Client: The target is a HEAT repeat domain-containing protein from Myxococcota.

Target sequence: MGLKELFGFGGGGGGRKTKVDRLTKRVTNQYAQSPDRYAAMEDLIKLGAETWEKALKLPEGSEERKALETKAEDCYIALLKRFSMVASKTIEDEEEKGWLYRRLTAIGKPMLSPIRRYVVDAEGIAWSLRIVEDVAGEAEEWEILDVLLEAHPPGYERDNRAKRQMLMHLKEIDDPRVRDLLASYLGDPEEDIRFFCTEALIENAEPESLEPLIAHLASGEESLRLRRRILDGFADLGWDLSAHAAAVRQNLDEDHSFDGAKVHRT

Starting minibinder: MRRYYAYVSSTYLYYLLDSDDVKYELLSEFGEAYDPYTDEWLLDSEEELEEFIDFLRRNFGFDEYEVKRLRRKVERRRKYYDRRRR

The two are predicted to dock like this:
């Protein structure tokens, strides 16, 4: 039995739709009946599991095994696309996504590679990150976070949804890298991203956050609420800002004062 | 400088719910808890927090995962004030 027979890619021309392609269209059809979407998702789960089991019987690193692993991942990526679609009936949409999340979490660590591939250009990643949180160890989680950080650096994006979801996830991780990563977004062009990261840094209250916060305030932050949030944080934390006295004095508002060392509310 | 039981930022709710409508709906029911200077809801008690969470569940489909995230946020803020005290 040849490799082509194993994969179902015998003869024919390019552009022929695969079973995965057909099932993907059914899974993501917002106007289909809910039982039809469930049936397509069940078929994809089954196909992915069968393909994965076949891959495990082949030598690690072989080209044949890699091809089967990719096919299994394609099934799982097709399932992840369900999370990006909003079904026409809200209750069905929520139930189907919750059901799918539980089924994919039950697959376990085999979900991590397809998630890593999926999130590179996905518009929404919240459900994918919930699965990662449930199944990944530290190193595996950071592999996916590194992909996301590369895809969503500080800077202009037309749609910030995935970046916001990445930052929400990143904030919850207890890791020394998180402070400097959040601080790198203090200069993001989107004000709500700057504000989210400012609040996270202040609430963590790590002394090392003093420098990036005062540097950002002094850089000419235009958002009045963000400037106030930074000054409130300085006052609440009681940080010694004497080394930055000129920058502090130049950036006070009417609700704060500076005694040469600390910011106070007036 | 009054301490409150819970502090919930509008920006955090926007991130958690991915919805611009949250603030307007909350103002109608929790307007007295809203502080426009900090853009936060300032809740006086555990009971008021539970009412706030129940409102989010009923009106915005706040699920158990989102509830867990919000509770963690509230608790982290409380620990922040505890650490600051010495």
């Amino acid at each position: 039995m040849g490799l082509k027979e194993l994969f179902g890619f015998g003869g024919g021309g390019g552009g022929r739709k695969t079973k995965v392609d057909r099932l993907t269209k059914r899974v993501t059809n917002q106007y289909a009946q809910s039982p039809d979407r469930y049936a397509a998702m069940e078929d994809l789960i089954k196909l992915g599991a069968e393909t994965w089991e076949k891959a495990l019987k082949l030598p690690e690193g072989s080209e044949e095994r890699k091809a089967l692993e990719t096919k299994a991942e394609d099934c799982y990526i097709a399932l992840l696309k369900r999370f990006s679609m909003v079904a026409s009936k809200t209750i069905e949409d929520e139930e189907e996504k919750g059901w799918l999340y539980r089924r994919l979490t039950a697959i376990g660590k085999p979900m991590l590679s397809p998630i890593r591939r999926y999130v590179v250009d996905a518009e929404g990643i919240a459900w994918s990150l919930r699965i990662v949180e449930d199944v990944a160890g530290e190193a595996e989680e950071w592999e996916i976070l590194d992909v996301l950080l590369e895809a969503h650096p500080p800077g202009y994006e037309r749609d910030n949804r995935a970046k916001r979801q990445m930052l929400m996830h990143l904030k919850e991780i207890d890791d020394p890298r998180v402070r400097d990563l959040l601080a790198s977004y203090l200069g993001d062009p989107e004000e709500d991203i700057r504000f989210f990261c400012t609040e996270a840094l202040i609430e963590n209250a790590e002394p090392e956050s003093l420098e990036p916060l005062i540097a950002h305030l002094a850089s000419g932050e235009e958002s009045l609420r963000l400037r106030r949030r930074i000054l409130d944080g300085f006052a609440d934390l009681g940080w010694d800002l004497s080394a930055h006295a000129a920058a502090v004095r130049q950036n006070l508002d009417e609700d704060h004062s500076f005694d040469g060392a600390k910011v106070h509310r007036t | 400088m009054r301490r409150y039981y819970a502090y919930v930022s509008s920006t955090y709710l926007y991130y958690l719910l991915d919805s611009d409508d949250v603030k307007y709906e909350l103002l109608s029911e929790f307007g007295e808890a809203y502080d426009p200077y900090t853009d936060e809801w300032l809740l006086d008690s555990e009971e008021e927090l539970e009412e706030f969470i129940d409102f989010l569940r009923r009106n915005f489909g706040f699920d158990e995962y989102e509830v867990k995230r919000l509770r963690r946020k509230v608790e982290r803020r409380r620990k922040y004030y505890d650490r600051r005290r010495r």

Consultant: Every structure and binding effect we discuss is a computational prediction, not a measurement.

Client: What do the binder swaps Y12N, R69E and R84N do together?

Consultant: They are predicted to destabilize the complex greatly, leaving no reliable pose. Originally, binder Tyr12 rests against target Met168 and Phe196, Arg69 forms a salt bridge with target Glu133 and touches Glu172, and Arg84 meets target Asp236 and Leu237. Placing an acid near those glutamates plausibly causes repulsion, though any of the swaps could contribute.

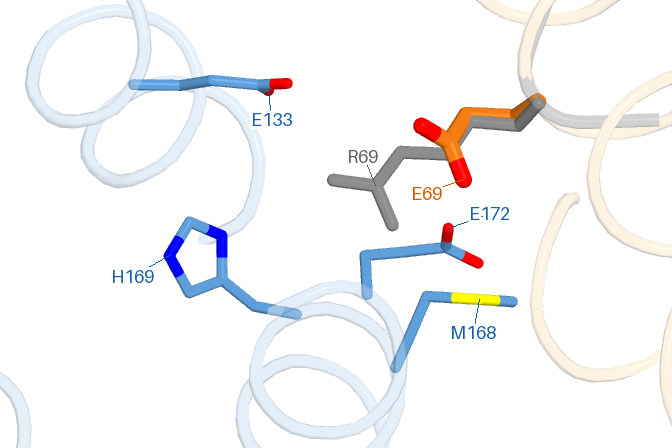
R69E is overlaid on the earlier pose, with the old side chain gray, the new one orange, and target Glu133, Met168 and Glu172 blue. Only one of the repeated predictions is pictured each time, with dashes for its possible hydrogen bonds; only those that persist from model to model count as bonds in the text.

Client: What about Y12S, D63Q and R69D?

Consultant: Predicted binding is far weaker, and the binder's placement is uncertain. Again position 12 loses its ring and position 69 reverses charge, while binder Asp63 gives up the charge that pairs with target Arg130. The starting design remains our template.

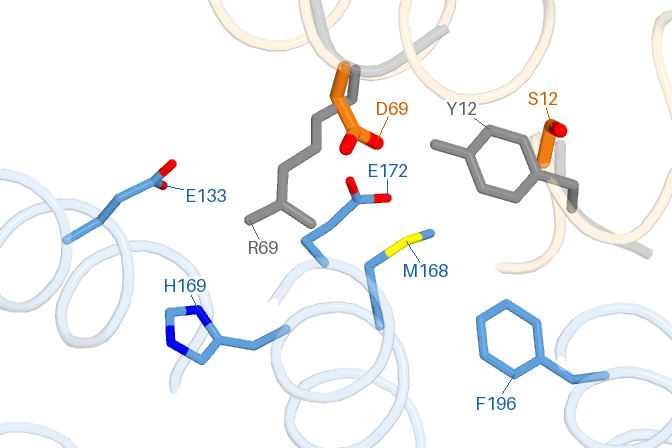
R69D and Y12S are overlaid on the earlier pose near target Glu133, Met168, Glu172 and Phe196.

Client: And R76M alone?

Consultant: It is predicted to be strongly deleterious, with no dependable pose. Binder Arg76, in helix 4, pairs with target Glu172 despite lying near target Lys171. Methionine removes both attraction and repulsion, so the salt bridge appears to matter more.

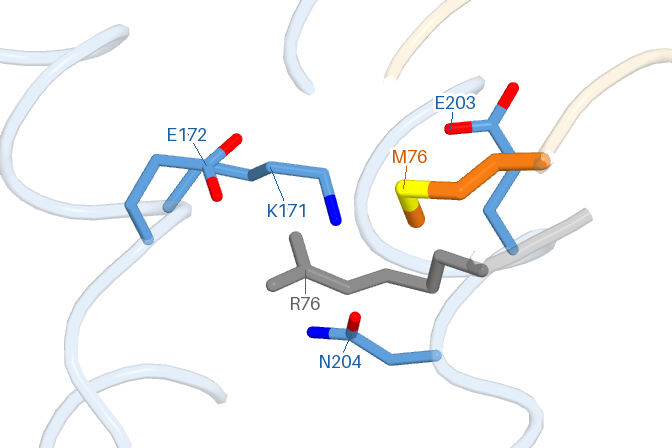
R76M is shown with target Lys171, Glu172 and Glu203.

Client: How does a candidate with Y15L, D39E and K73F fare?

Consultant: Predicted binding is far stronger, and it becomes the template. In helix 1, binder Leu15 loses tyrosine's contacts with target Asp192 and Ile193, keeps Arg164 and Phe196, and adds Met168. Binder Glu39 preserves the salt bridge to target Arg225. Binder Phe73 makes no lasting contact, shedding lysine's bridge to target Glu203 and its possible repulsion from Lys171. Elsewhere, binder Tyr37 and Arg77 gain polar contacts while Tyr12 and Tyr14 lose some packing, so no single swap earns the credit.

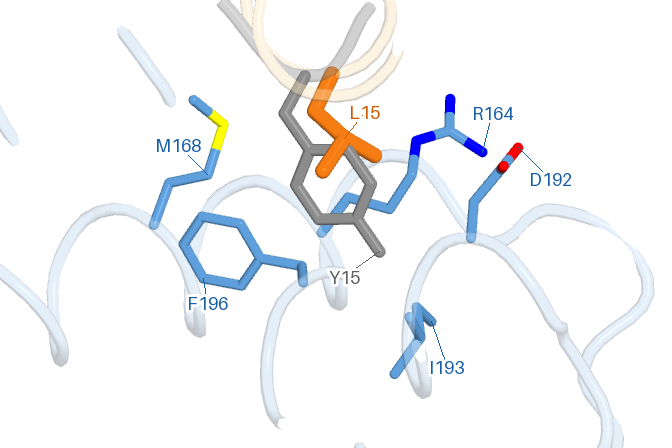
Y15L is shown among target Arg164, Met168, Asp192, Ile193 and Phe196.

Client: What happens with L15F?

Consultant: It is predicted to stabilize the complex, and it carries forward. Binder Phe15 leaves target Met168 but reaches Asp192 and Ile193 while retaining Arg164 and Phe196. The larger, flat ring probably fills this site more fully. Binder Ser9 also gains a hydrogen bond to target Glu199.

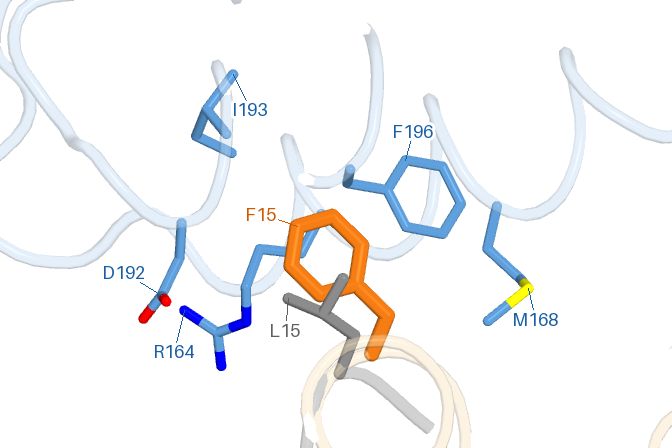
L15F is shown among target Arg164, Met168, Asp192, Ile193 and Phe196.

Client: Suppose that template takes F15I, L16V, R69Y and R72Y.

Consultant: The combination is predicted to be highly deleterious, and no trustworthy pose emerges. It removes the binder's Phe15 ring, shortens the side chain against target Met168, and replaces the arginines paired with target Glu133 and Glu172. Lost packing and lost charge could both be responsible.

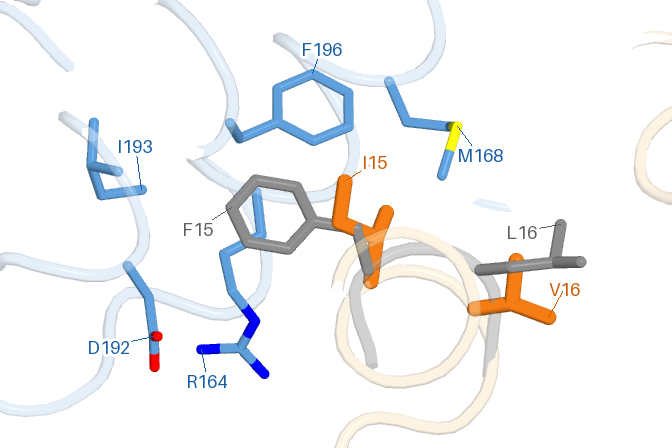
F15I and L16V are overlaid on the earlier pose beside target Arg164, Met168 and Phe196.

Client: What does R3D do?

Consultant: It is predicted to be neutral, so the template stays. Neither residue at this binder loop position steadily touches the target, which probably explains why a charge reversal is tolerated.

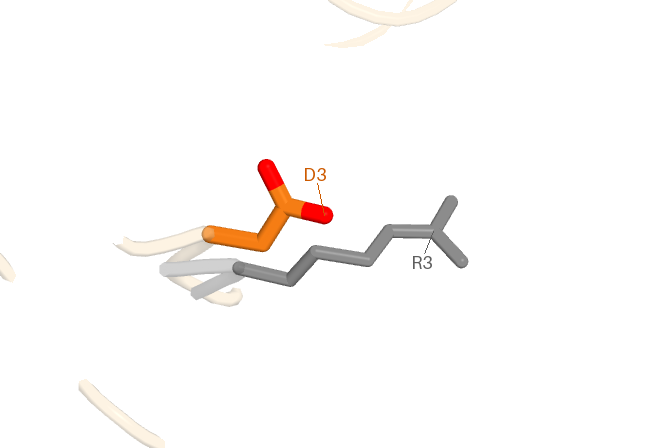
R3D is shown with no target residue close enough to draw.

Client: And Y14W, E39D and R84M?

Consultant: Predicted binding is about the same, and the swaps are not kept. Binder Trp14 still lies against target Arg164 and Asp192, without tyrosine's hydrogen bond. Binder Asp39 still pairs with target Arg225, and Met84 touches target Asp236 without arginine's salt bridge. Those lost polar contacts seem dispensable in this combination.

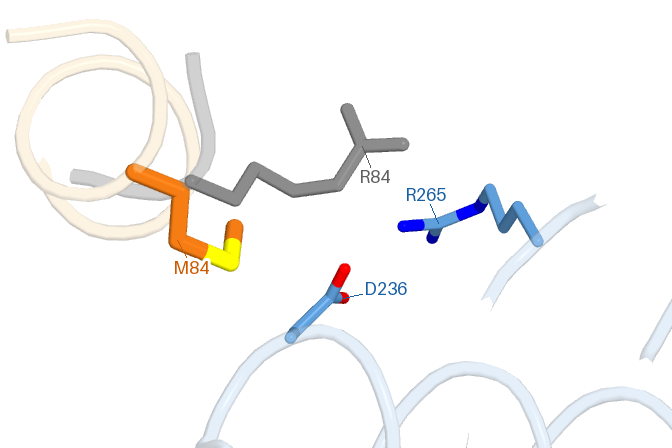
R84M is shown beside target Asp236 and Arg265.

Client: How about Y24E, Y37R, E39D and F73H?

Consultant: This candidate is predicted to be beneficial and becomes the template. In a binder loop, Arg37 keeps tyrosine's contacts with target Arg228 and trades a hydrogen bond to Asp255 for a salt bridge to Asp232. That may outweigh its nearness to the target's positive Arg228 and Arg265, although the swap is never isolated. Binder Asp39 holds target Arg225, His73 only grazes target Lys171 and Glu203, and binder Glu24 has no steady partner on the target.

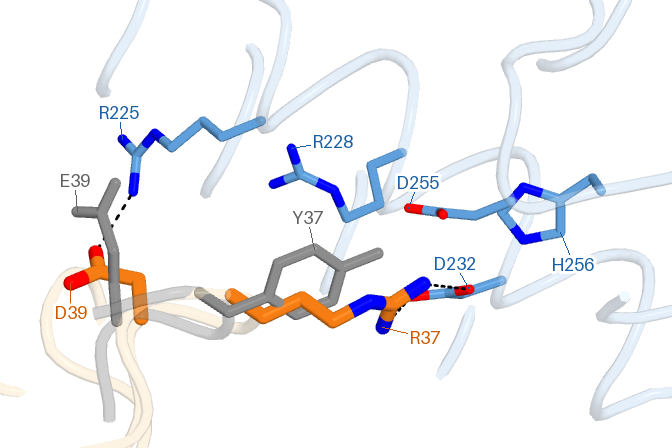
Y37R and E39D are shown with target Arg225, Arg228, Asp232 and Asp255.

Client: What follows from F15R, Y80S and R84M?

Consultant: Predicted binding is much weaker, with no settled pose. Arginine at binder position 15 would bring positive charge beside target Arg164. Serine is probably too small to replace binder Tyr80 against target Ile202, Asp236 and Leu237. R84M also occurs in a neutral candidate, making the other swaps likelier causes.

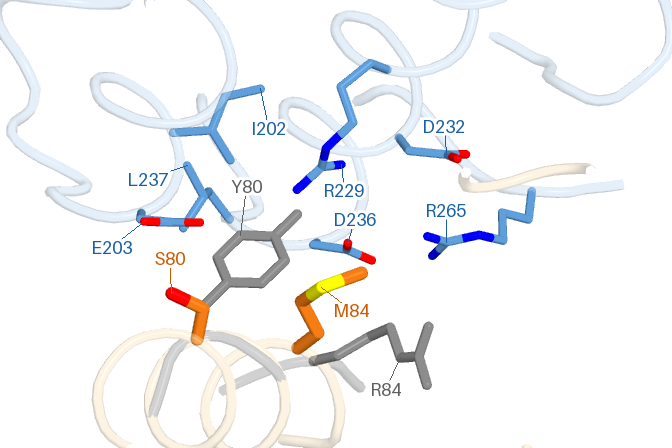
Y80S and R84M are overlaid on the earlier pose near target Ile202, Asp236, Leu237 and Arg265.

Client: And from S9L, F15Y, H73R and R77H?

Consultant: Together they are predicted to destabilize the complex severely. Leucine cannot make binder Ser9's side-chain hydrogen bond to target Glu199, and mostly uncharged histidine is a poor substitute for binder Arg77, which bridges to target Glu199 and Glu203. Without a reliable pose, blame is uncertain, though the starting design does accommodate tyrosine at position 15.

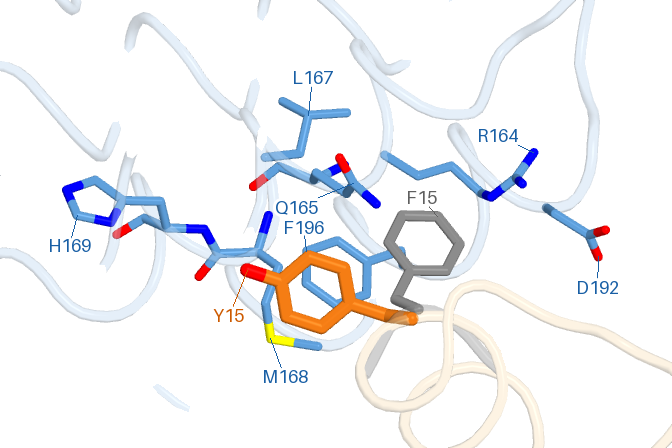
F15Y is overlaid on the earlier pose among target Arg164, Met168, Asp192 and Phe196.

Client: What is the effect of Y65W?

Consultant: It is predicted to be neutral, leaving the template unchanged. In helix 4, binder Trp65 loses some packing but, like tyrosine, leans on target Arg130 and hydrogen-bonds to Glu133. Either aromatic donor seems to serve.

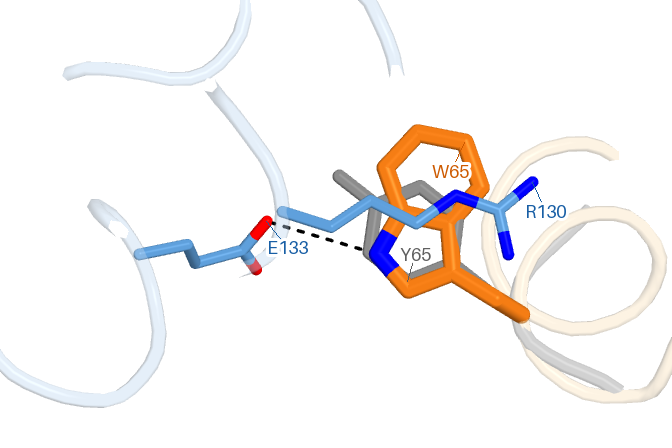
Y65W is shown with target Arg130 and Glu133.

Client: And L16Y?

Consultant: Predicted binding is far weaker, and the binder cannot be placed with confidence. Its Leu16, in helix 1, nestles against target Met168. A bulkier ring with a polar tip may simply not fit there.

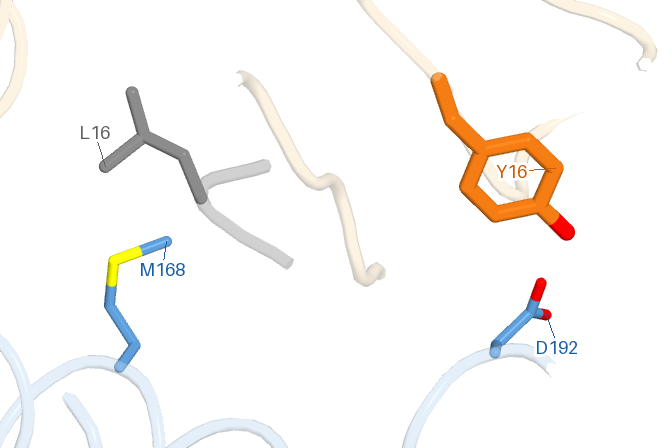
L16Y is overlaid on the earlier pose near target Met168 and Asp192.

Client: What about S9H, F15V and R77N?

Consultant: They are predicted to be strongly deleterious, and the pose shifts. Binder His9 touches target Phe195 instead of bonding to Glu199. Binder Val15 keeps target Arg164 but exchanges Asp192, Ile193 and Phe196 for Gln165 and Met168. Binder Asn77 lacks arginine's salt bridges, and the unchanged Thr11 loses target Phe195, Phe196 and Arg225. Several anchors apparently loosen together.

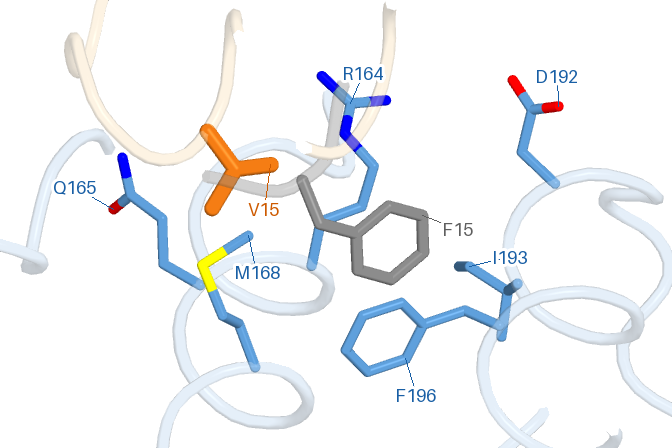
F15V is shown with target Arg164, Gln165, Met168 and Phe196.

Client: Which candidate is best overall?

Consultant: The template carrying Y15F, Y24E, Y37R and K73H relative to the start, with position 39 back to aspartate. Its predicted binding is far stronger than the starting design's, and its interface is modelled with confidence.

Final sequence: MRRYYAYVSSTYLYFLLDSDDVKEELLSEFGEAYDPRTDEWLLDSEEELEEFIDFLRRNFGFDEYEVKRLRRHVERRRKYYDRRRR

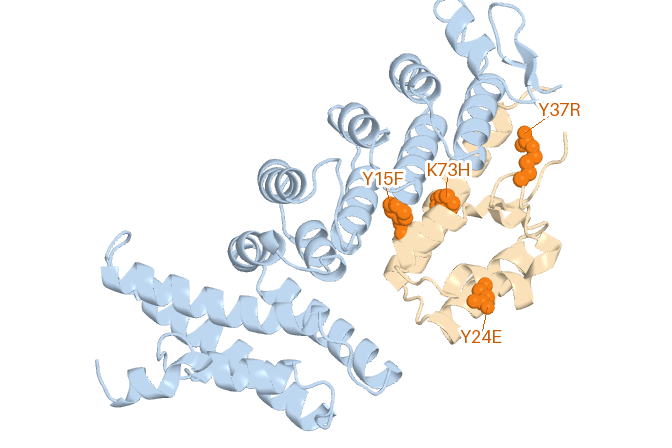
The final complex shows the target in pale blue, the binder in pale orange, and side chains differing from the start as orange spheres.

Client: So what does this target want from a binder?

Consultant: The predictions favor close packing of binder helix 1 around target Met168 and Phe196, using Thr11, Tyr12, leucine at 16, and phenylalanine over leucine at 15. Along helix 4, they favor arginines at 69, 72, 76 and 77 facing the target's glutamates, plus a ring at 80, though of these only Arg76 is tested alone. Binder Ser9 and Arg37 suit target Glu199 and Asp232, while acids at binder positions 18, 39 and 63 match target arginines. Binder positions 3, 14, 65 and 84 appear more forgiving. The predictions argue against tyrosine at 16, against removing the charges of those helix 4 arginines and, less certainly, against small or charged residues at 15.